# Design review: a helical minibinder for a MarR family regulator

The target is a MarR family transcriptional regulator from Oxalobacteraceae, possibly one domain of the full protein. The site is a helical surface where hydrophobic side chains lie among polar and charged ones.

Target sequence: MASPKKSVKTVSVEATTLYMLAAAHHGVRTQIEAALKQFDLTPIQYTVLSVIEHKPGLSSAALARRFYVSPQNMGQLLTLLEQRGLLTRAENPENRRLLIVNLTEEGRSIQALGAIQMQAVERAALKNVPADSIDAFRDTLSIVVNTLRS

Starting binder, 72 residues: NEEQDEFFKDAMELLEETLKEVEENADGDDEEENERKLRFARQASKIVLRLAKRYGNKKAAKQFREFLKKIQ

A model of the two together, with the target as the first chain:
Amino acid sequence: MASPKKSVKTVSVEATTLYMLAAAHHGVRTQIEAALKQFDLTPIQYTVLSVIEHKPGLSSAALARRFYVSPQNMGQLLTLLEQRGLLTRAENPENRRLLIVNLTEEGRSIQALGAIQMQAVERAALKNVPADSIDAFRDTLSIVVNTLRS
Amino acid sequence: NEEQDEFFKDAMELLEETLKEVEENADGDDEEENERKLRFARQASKIVLRLAKRYGNKKAAKQFREFLKKIQ
Repeated sequence: MASPKKSVKTVSVEATTLYMLAAAHHGVRTQIEAALKQFDLTPIQYTVLSVIEHKPGLSSAALARRFYVSPQNMGQLLTLLEQRGLLTRAENPENRRLLIVNLTEEGRSIQALGAIQMQAVERAALKNVPADSIDAFRDTLSIVVNTLRS
Repeated sequence: NEEQDEFFKDAMELLEETLKEVEENADGDDEEENERKLRFARQASKIVLRLAKRYGNKKAAKQFREFLKKIQ
């Protein structure tokens, strides 16, 4: 054991908390993917439908910015959903360079049924967490999320 | 399975609650909103009926088929 001491002052990036966040994320994503499979939706496709339902009148460009994807990638995603009859795109009459995205009746129905499944995934993931701890957990998680966004 | 049965139960509760809201507001000023709720209920019922048939769940399929007939 005679190698020179070249210690860099680093600590393991595997903090116990960060590892648990990654494991929780993986578990939730797996269950969301399974729950949405019956609707032939990926998690991002469902989330896009949900955003359109709850914020009507968004343009495809605004959606691309909101989801941190290129306009081309968002356009491809929206084309797939439009081909399935879940949404429509129309020119904004006040700015014809903008395409406004709206859900169809089927899109709204699938979004609502998907929300039932999302609620079930959340209940299952939290079922062993004491009820009086859930608000504190959500508050602490929100602080971490906001810290990482800024 | 148990997860399927829970989904069909929750879906039926959503649809029945929607229909109840329409019936409670039958004399109301929101005729357009009631028509929107009925359109939603019909479309969602059709989707769930297709899922029930895909899974071979005859009980759920019968329930949603009967619900569709009730709301036309």

The binder's first two helices face the target's Phe39, Ile110, Leu113 and Ile116, along with polar neighbours such as Gln38, Glu106, Ser109 and Arg123. All structures and binding effects here are computed predictions, not experimental findings. Each variant substitutes binder residues in the current lead, initially the starting design, and is compared with it.

## Variant 1

Phe7Ile replaces a helix 1 ring that rests against the target's Phe39, Leu113, Ile116 and Gln117. In helix 2, Arg54Leu and Tyr55Arg replace residues hydrogen-bonded to target Gln38, the arginine through the target's backbone.

With these substitutions, the complex is predicted to form far less readily. No reliable binding arrangement emerges. Shrinking a well-surrounded ring while disturbing the hydrogen bonds may remove too much support, though the effects cannot be separated.

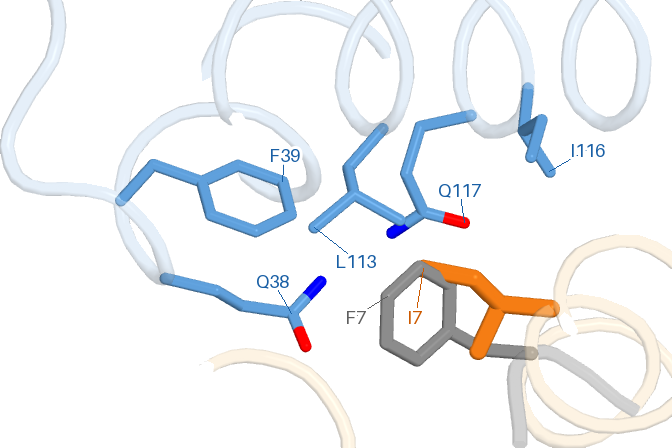
Phe7Ile beside target Phe39, Leu113, Ile116 and Gln117, with the old side chain gray, the new one orange and target residues blue. Here and below, any dashes link polar atoms that lie close in one sampled model; a bond that most other predictions lack is treated as absent in the text.

## Variant 2

Phe7Met alters the same ring. Phe40Tyr and Ile47Val change helix 2, where Phe40 touches target Ser109 and Ala112, and Ile47 meets target Ser109, Ile110 and Leu113.

Predicted binding strength is far lower than for the current lead, and the binder's placement is uncertain. Flexible methionine and shorter valine may underfill the hydrophobic surface, and the added hydroxyl could also contribute.

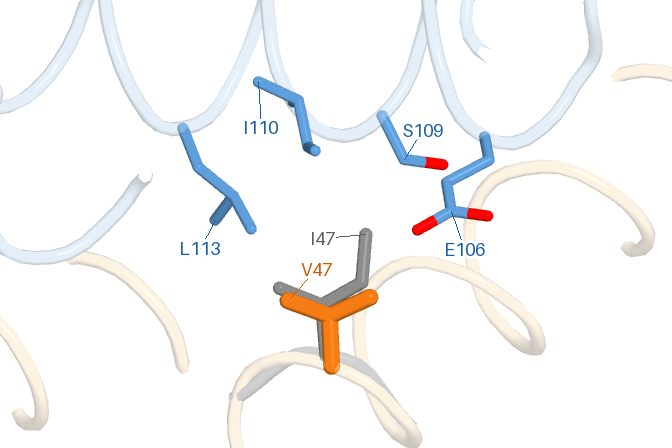
Ile47Val, overlaid on the earlier pose, near target Ser109, Ile110 and Leu113.

## Variant 3

Phe7Met and Ile47Val now come with Gln43Leu, which replaces a helix 2 residue lying against target Glu106 and Ser109.

The set sharply weakens predicted affinity, again leaving no dependable model of the complex. Suspicion falls on the pair shared with variant 2, since both substitutions reduce the bulk facing target Leu113, but neither is isolated.

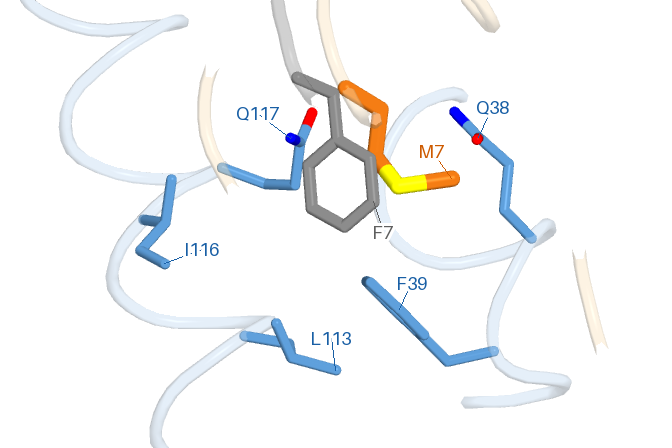
Phe7Met among target Phe39, Leu113, Ile116 and Gln117.

## Variant 4

Leu14His puts a polar ring in helix 1 where leucine touches target Ile116.

It leaves the binder's modelled hold looser. Histidine still reaches target Ile116, but binder Asp10 no longer does, while binder Ala44 gains contact with target Leu113. Histidine probably suits these hydrocarbon surroundings less well than leucine.

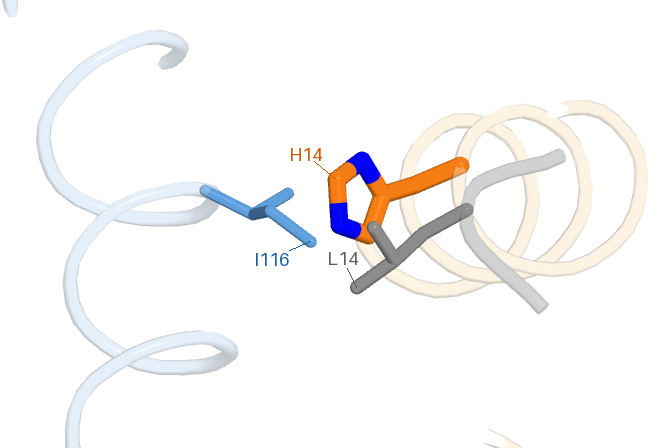
Leu14His next to target Ile116.

## Variant 5

Phe7Trp enlarges the helix 1 ring. In helix 2, Val48Tyr replaces a residue touching target Leu113, and Arg50Met removes a salt bridge to target Glu106.

Together they are predicted to reduce affinity greatly, and no convincing pose is found. Two larger rings may crowd the space around target Leu113; the lost charge pair is another possible cost.

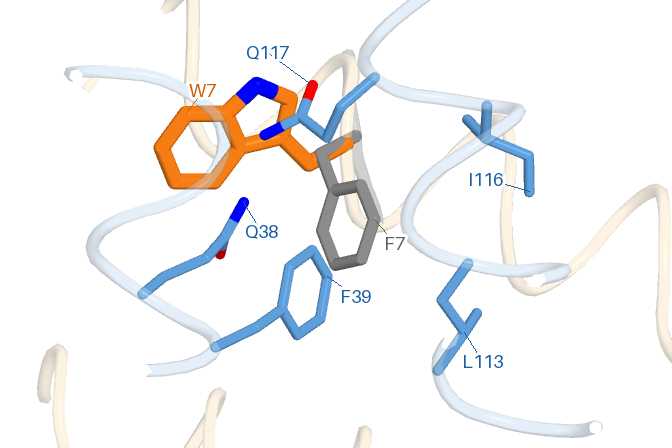
Phe7Trp, overlaid on the earlier pose, near target Phe39, Leu113, Ile116 and Gln117.

## Variant 6

Phe40Val, Leu51Val and Arg54Asp shorten helix 2 residues that respectively meet the target's Ser109 and Ala112, its Phe39, and its Gln38 backbone.

Of the two designs, the current lead is the better predicted binder. Binder Val40 touches target Glu105 and Ser109, with a backbone hydrogen bond to the serine. However, Val51 only grazes target Gln38 and Phe39, and Asp54 finds no lasting partner. The binder also loses Arg50's salt bridge and Ile47's contact with target Ser109, while Ala44 reaches target Leu113. Thinner coverage of target Phe39 may be part of the cost.

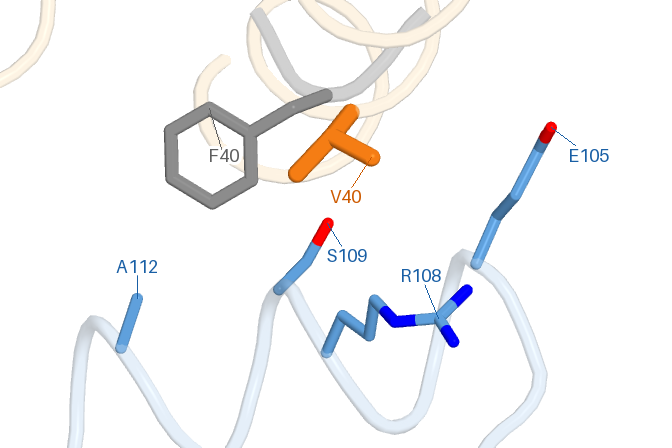
Phe40Val beside target Glu105, Arg108, Ser109 and Ala112.

## Variant 7

Ala44Leu enlarges a helix 2 residue that has a backbone hydrogen bond with target Ser109. Leu51Phe changes the contact with target Phe39, and Tyr55Asn shortens a hydrogen-bond partner of target Gln38.

The complex is expected to form less readily. Binder Leu44 keeps the hydrogen bond and reaches target Leu113, but Phe51 lies against target Gln38 instead of Phe39, and Asn55 makes no consistent contact. Those losses plausibly outweigh the added packing.

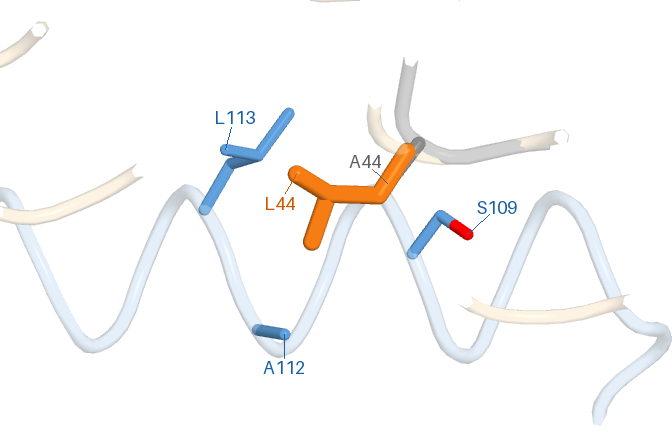
Ala44Leu near target Ser109, Ala112 and Leu113.

## Variant 8

Leu14Val and Leu51Val trim the residues touching target Ile116 and Phe39, respectively. Phe40Trp enlarges the ring over target Ser109 and Ala112.

Computed binding strength falls far below the current lead's, with no trustworthy docked structure. Valine has less reach than leucine and favors helices less, and tryptophan may fit poorly. Any of these could matter.

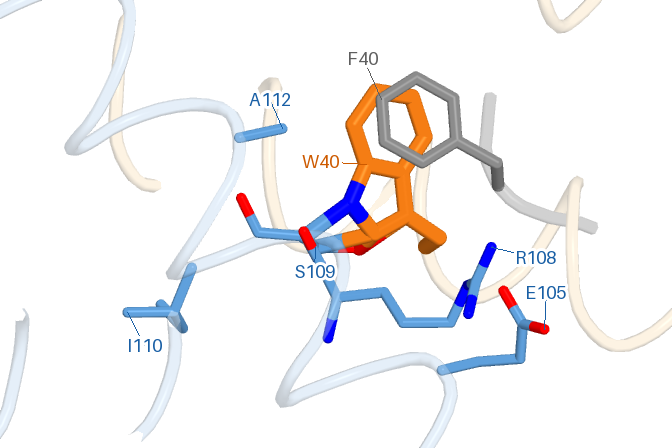
Phe40Trp beside target Glu105, Arg108, Ser109 and Ala112.

## Variant 9

Leu14Glu, Phe40Asn and Tyr55Glu put charged or polar groups where the binder meets, in turn, the target's Ile116, its Ser109 and Ala112, and its Gln38.

The combination severely weakens modelled affinity, and the binder has no well-defined position. Burying such groups against nonpolar surface costs them their hydration, which is a likely explanation.

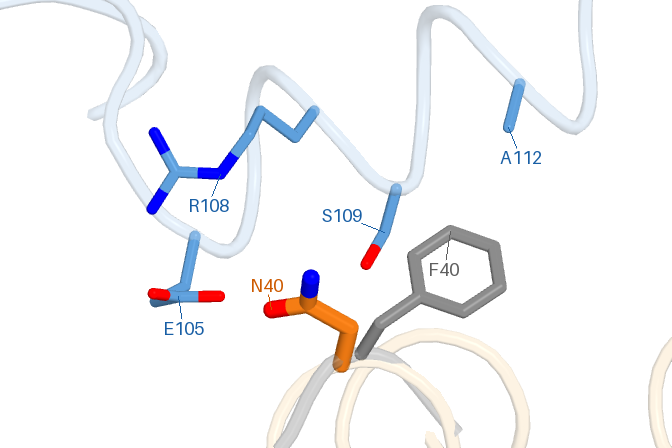
Phe40Asn, overlaid on the earlier pose, near target Arg108, Ser109 and Ala112.

## Variant 10

Ala44Leu now appears alone, replacing the small residue whose backbone hydrogen-bonds with target Ser109.

It leaves the predicted hold tighter, and this variant becomes the current lead. The leucine retains the bond and nestles against target Ser109 and Leu113, probably filling space that alanine leaves open. Binder Phe40 gains contact with target Arg108, while Ile47 leaves target Ser109 and Arg50 loses its salt bridge. The result points to the other substitutions as the trouble in variant 7.

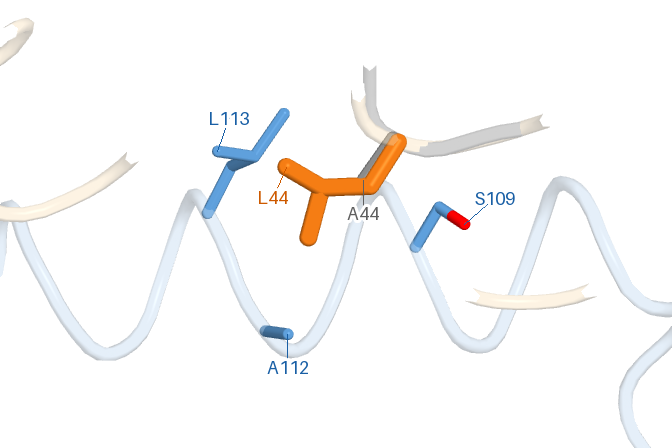
Ala44Leu with target Ser109, Ala112 and Leu113.

## Variant 11

Asp10Glu lengthens a helix 1 residue that touches target Ile116 and forms a salt bridge with target Arg123. Gln43Met changes the contact with target Glu106 and Ser109, and Tyr55Gln replaces the ring hydrogen-bonded to target Gln38.

These are predicted to enhance affinity, and all are carried forward. Binder Glu10 and Gln55 preserve their predecessors' interactions, while Met43 touches only target Glu106. Binder Glu6 loses its salt bridge to target Arg123, and Leu14 leaves target Ile116. The contacts do not explain the gain, although glutamate and methionine both suit helices well.

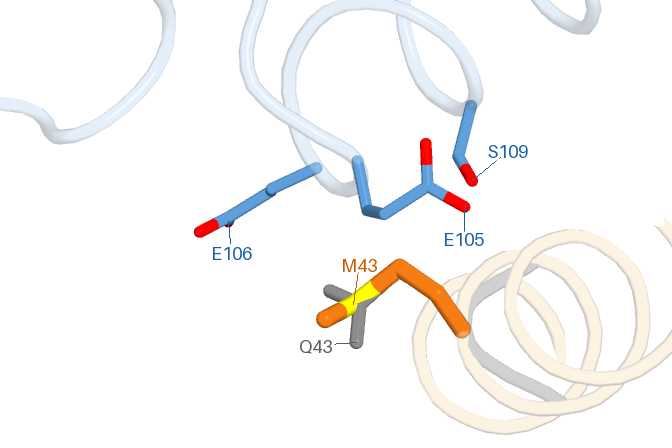
Gln43Met near target Glu105, Glu106 and Ser109.

## Variant 12

Arg54Lys keeps the positive charge of a residue hydrogen-bonded to the backbone of target Gln38.

Neither design is clearly the better predicted binder, so the current lead stays. The lysine makes no persistent target contact, suggesting that this hydrogen bond contributes little.

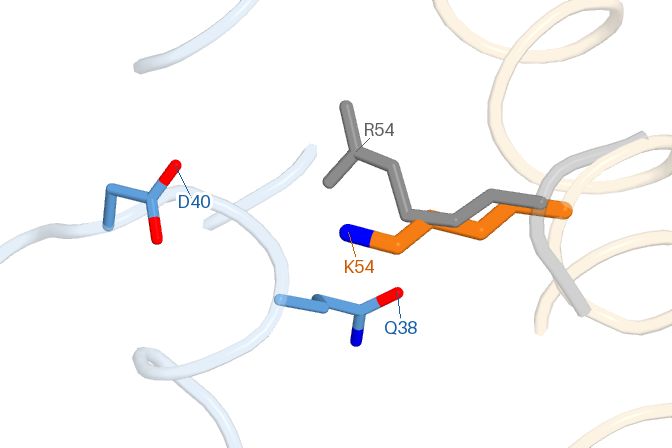
Arg54Lys near target Gln38 and Asp40.

## Variant 13

Arg50Lys changes a residue that by now only brushes target Glu106.

The complex is expected to form about as readily, and arginine is retained. Lysine has no stable target partner, but there is apparently little interaction left to lose.

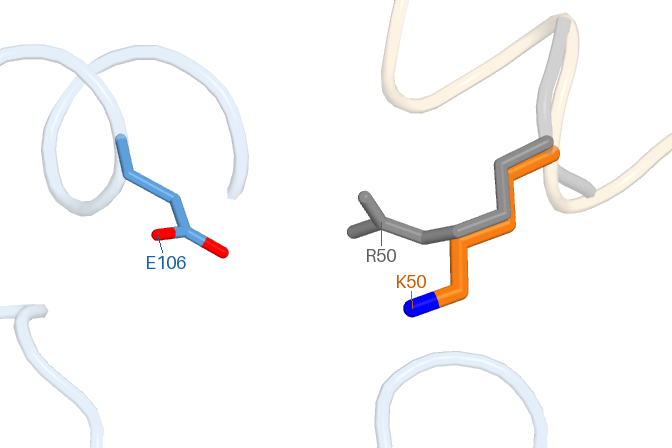
Arg50Lys near target Glu106.

## Variant 14

Leu44Tyr places a phenol ring where leucine lies against target Ser109 and Leu113 and makes a backbone hydrogen bond with the serine.

Predicted binding strength drops far below the current lead's, and no credible pose remains. With leucine favored over both alanine and tyrosine, the space seems limited: a rigid ring probably overfills it or buries an unpaired hydroxyl.

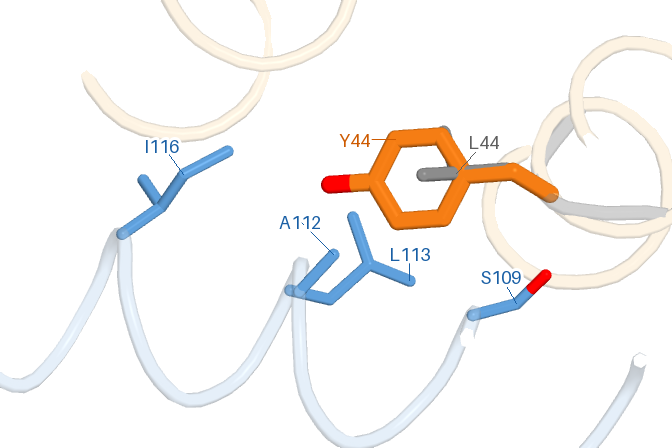
Leu44Tyr, overlaid on the earlier pose, near target Ser109, Ala112, Leu113 and Ile116.

## Variant 15

Glu6Phe replaces a helix 1 residue in only marginal contact with target Arg123.

It leaves computed affinity essentially as it is and is not adopted. The ring settles against target Gln119, Ala120 and Arg123, but binder Glu10 loses its salt bridge to that arginine. Gain and loss may cancel.

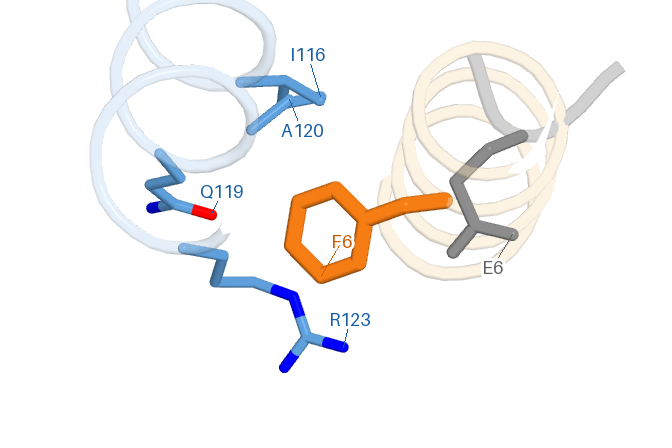
Glu6Phe beside target Ile116, Gln119, Ala120 and Arg123.

## Variant 16

Glu6Leu and Glu10Ile remove acids near target Arg123; Glu10 supplies the salt bridge and touches target Ile116. Met43Phe alters the contact with target Glu106, and Leu51Pro replaces a residue resting on target Gln38 and Phe39.

The modelled hold becomes much looser, with no secure placement of the binder. Proline is a natural suspect because it disrupts helical hydrogen bonding, but the other substitutions may share responsibility.

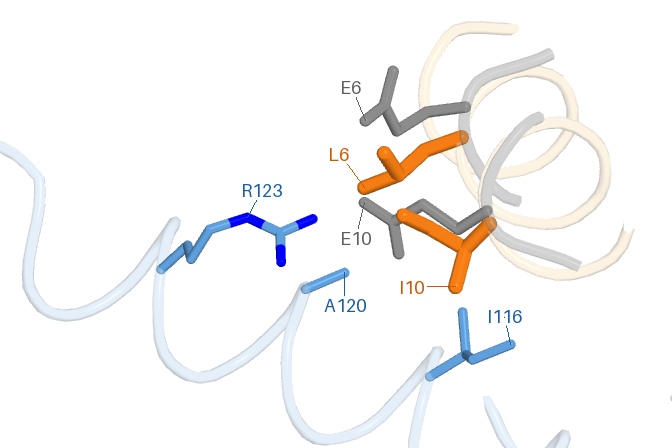
Glu10Ile and Glu6Leu, overlaid on the earlier pose, near target Ile116, Ala120 and Arg123.

## Variant 17

Val48Ala shrinks a residue touching target Leu113. It comes with Glu17Lys in helix 1, Asp27Gly in a loop and Lys69Ala in helix 3, none at a position in regular contact with the target.

The set is predicted to enhance affinity and becomes the current lead. Binder Ala48 scarcely reaches target Leu113, Met43 regains target Ser109, and the other substituted positions stay out of contact. Easier packing or a steadier binder fold could be responsible, but the contacts identify no single cause.

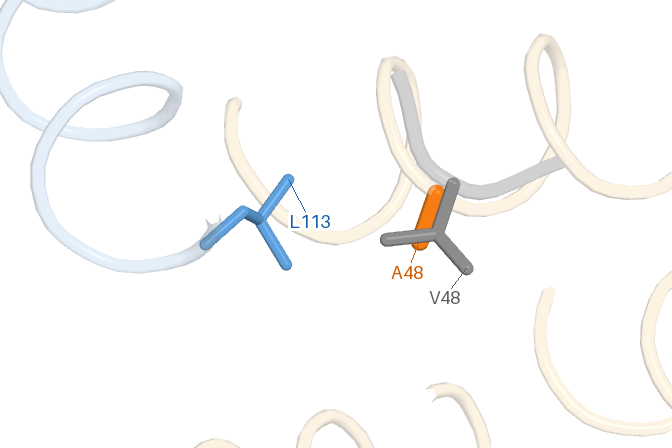
Val48Ala next to target Leu113.

## Variant 18

Glu6Gln in helix 1, Asn57Gln in a loop and Lys62Ala in helix 3 all replace residues that have no sustained target contact in the current lead.

Of the two designs, the variant is the better predicted binder, and it is carried forward. The new side chains make no lasting target contact either. However, binder Gln4 now hydrogen-bonds to target Gln38 and Gln117, and binder Arg36 no longer sits close to the similarly charged target Arg108. The benefit is probably indirect and cannot be assigned to one substitution.

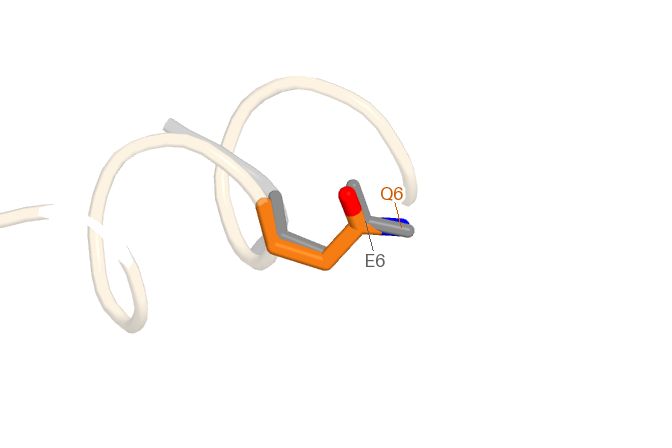
Close-up of Glu6Gln, with no target residue near enough to be drawn.

## Variant 19

Phe40Tyr adds a hydroxyl to the ring lying against target Arg108 and Ala112.

The complex is predicted to form less readily, so phenylalanine stays. Tyrosine keeps target Arg108 but loses Ala112, and binder Met43 loses target Ser109. Accommodating the hydroxyl probably shifts the ring and disturbs nearby packing.

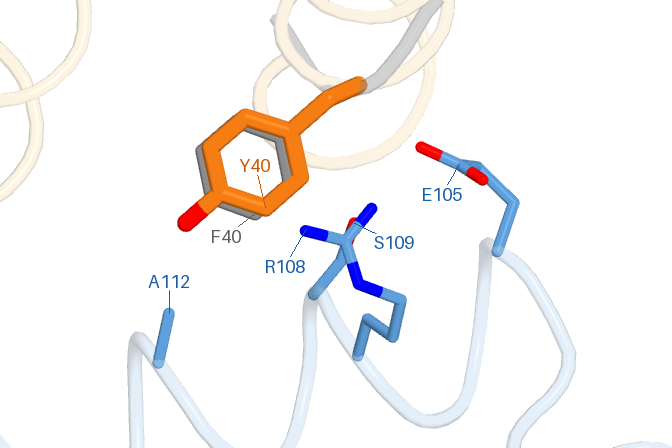
Phe40Tyr beside target Glu105, Arg108, Ser109 and Ala112.

## The resulting design

The best design is variant 18, which accumulates the substitutions of variants 10, 11, 17 and 18. It is predicted to bind far better than the starting design, with a confidently modelled interface.

Final sequence: NEEQDQFFKEAMELLEKTLKEVEENAGGDDEEENERKLRFARMLSKIALRLAKRQGQKKAAAQFREFLAKIQ

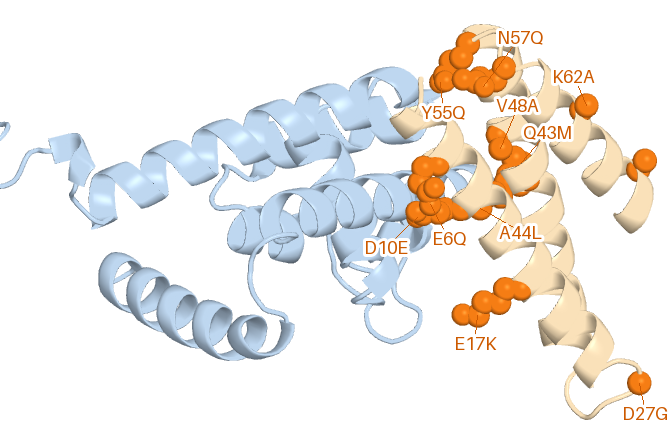
The whole final complex, with the target pale blue, the binder pale orange and side chains that differ from the start as orange spheres.

## What the target wants from a binder

The predictions favor close hydrophobic packing around target Leu113, provided by binder Phe7, Leu44 and Ile47. The clearest evidence is at position 44, where leucine is preferred to both alanine and tyrosine. Binder Phe40 covers target Arg108 and Ala112 and is preferred to tyrosine, Met43 lies on target Glu106 and Ser109, and Leu51 covers target Gln38 and Phe39. Every variant altering binder Phe7, Ile47 or Leu51 has lower predicted affinity, although each carries other substitutions too.

Around this core, the favored design has an acid at binder position 10 to pair with target Arg123, and glutamines at 4 and 55 to hydrogen-bond with target Gln38. Binder positions 50 and 54 accept lysine, position 6 tolerates varied chemistry, and position 48 can be small.

The predictions argue against tyrosine at binder position 40 or 44 and histidine at 14. Less directly, they discourage shrinking several hydrophobic contacts together, adding large rings near target Leu113, and placing proline within helix 2.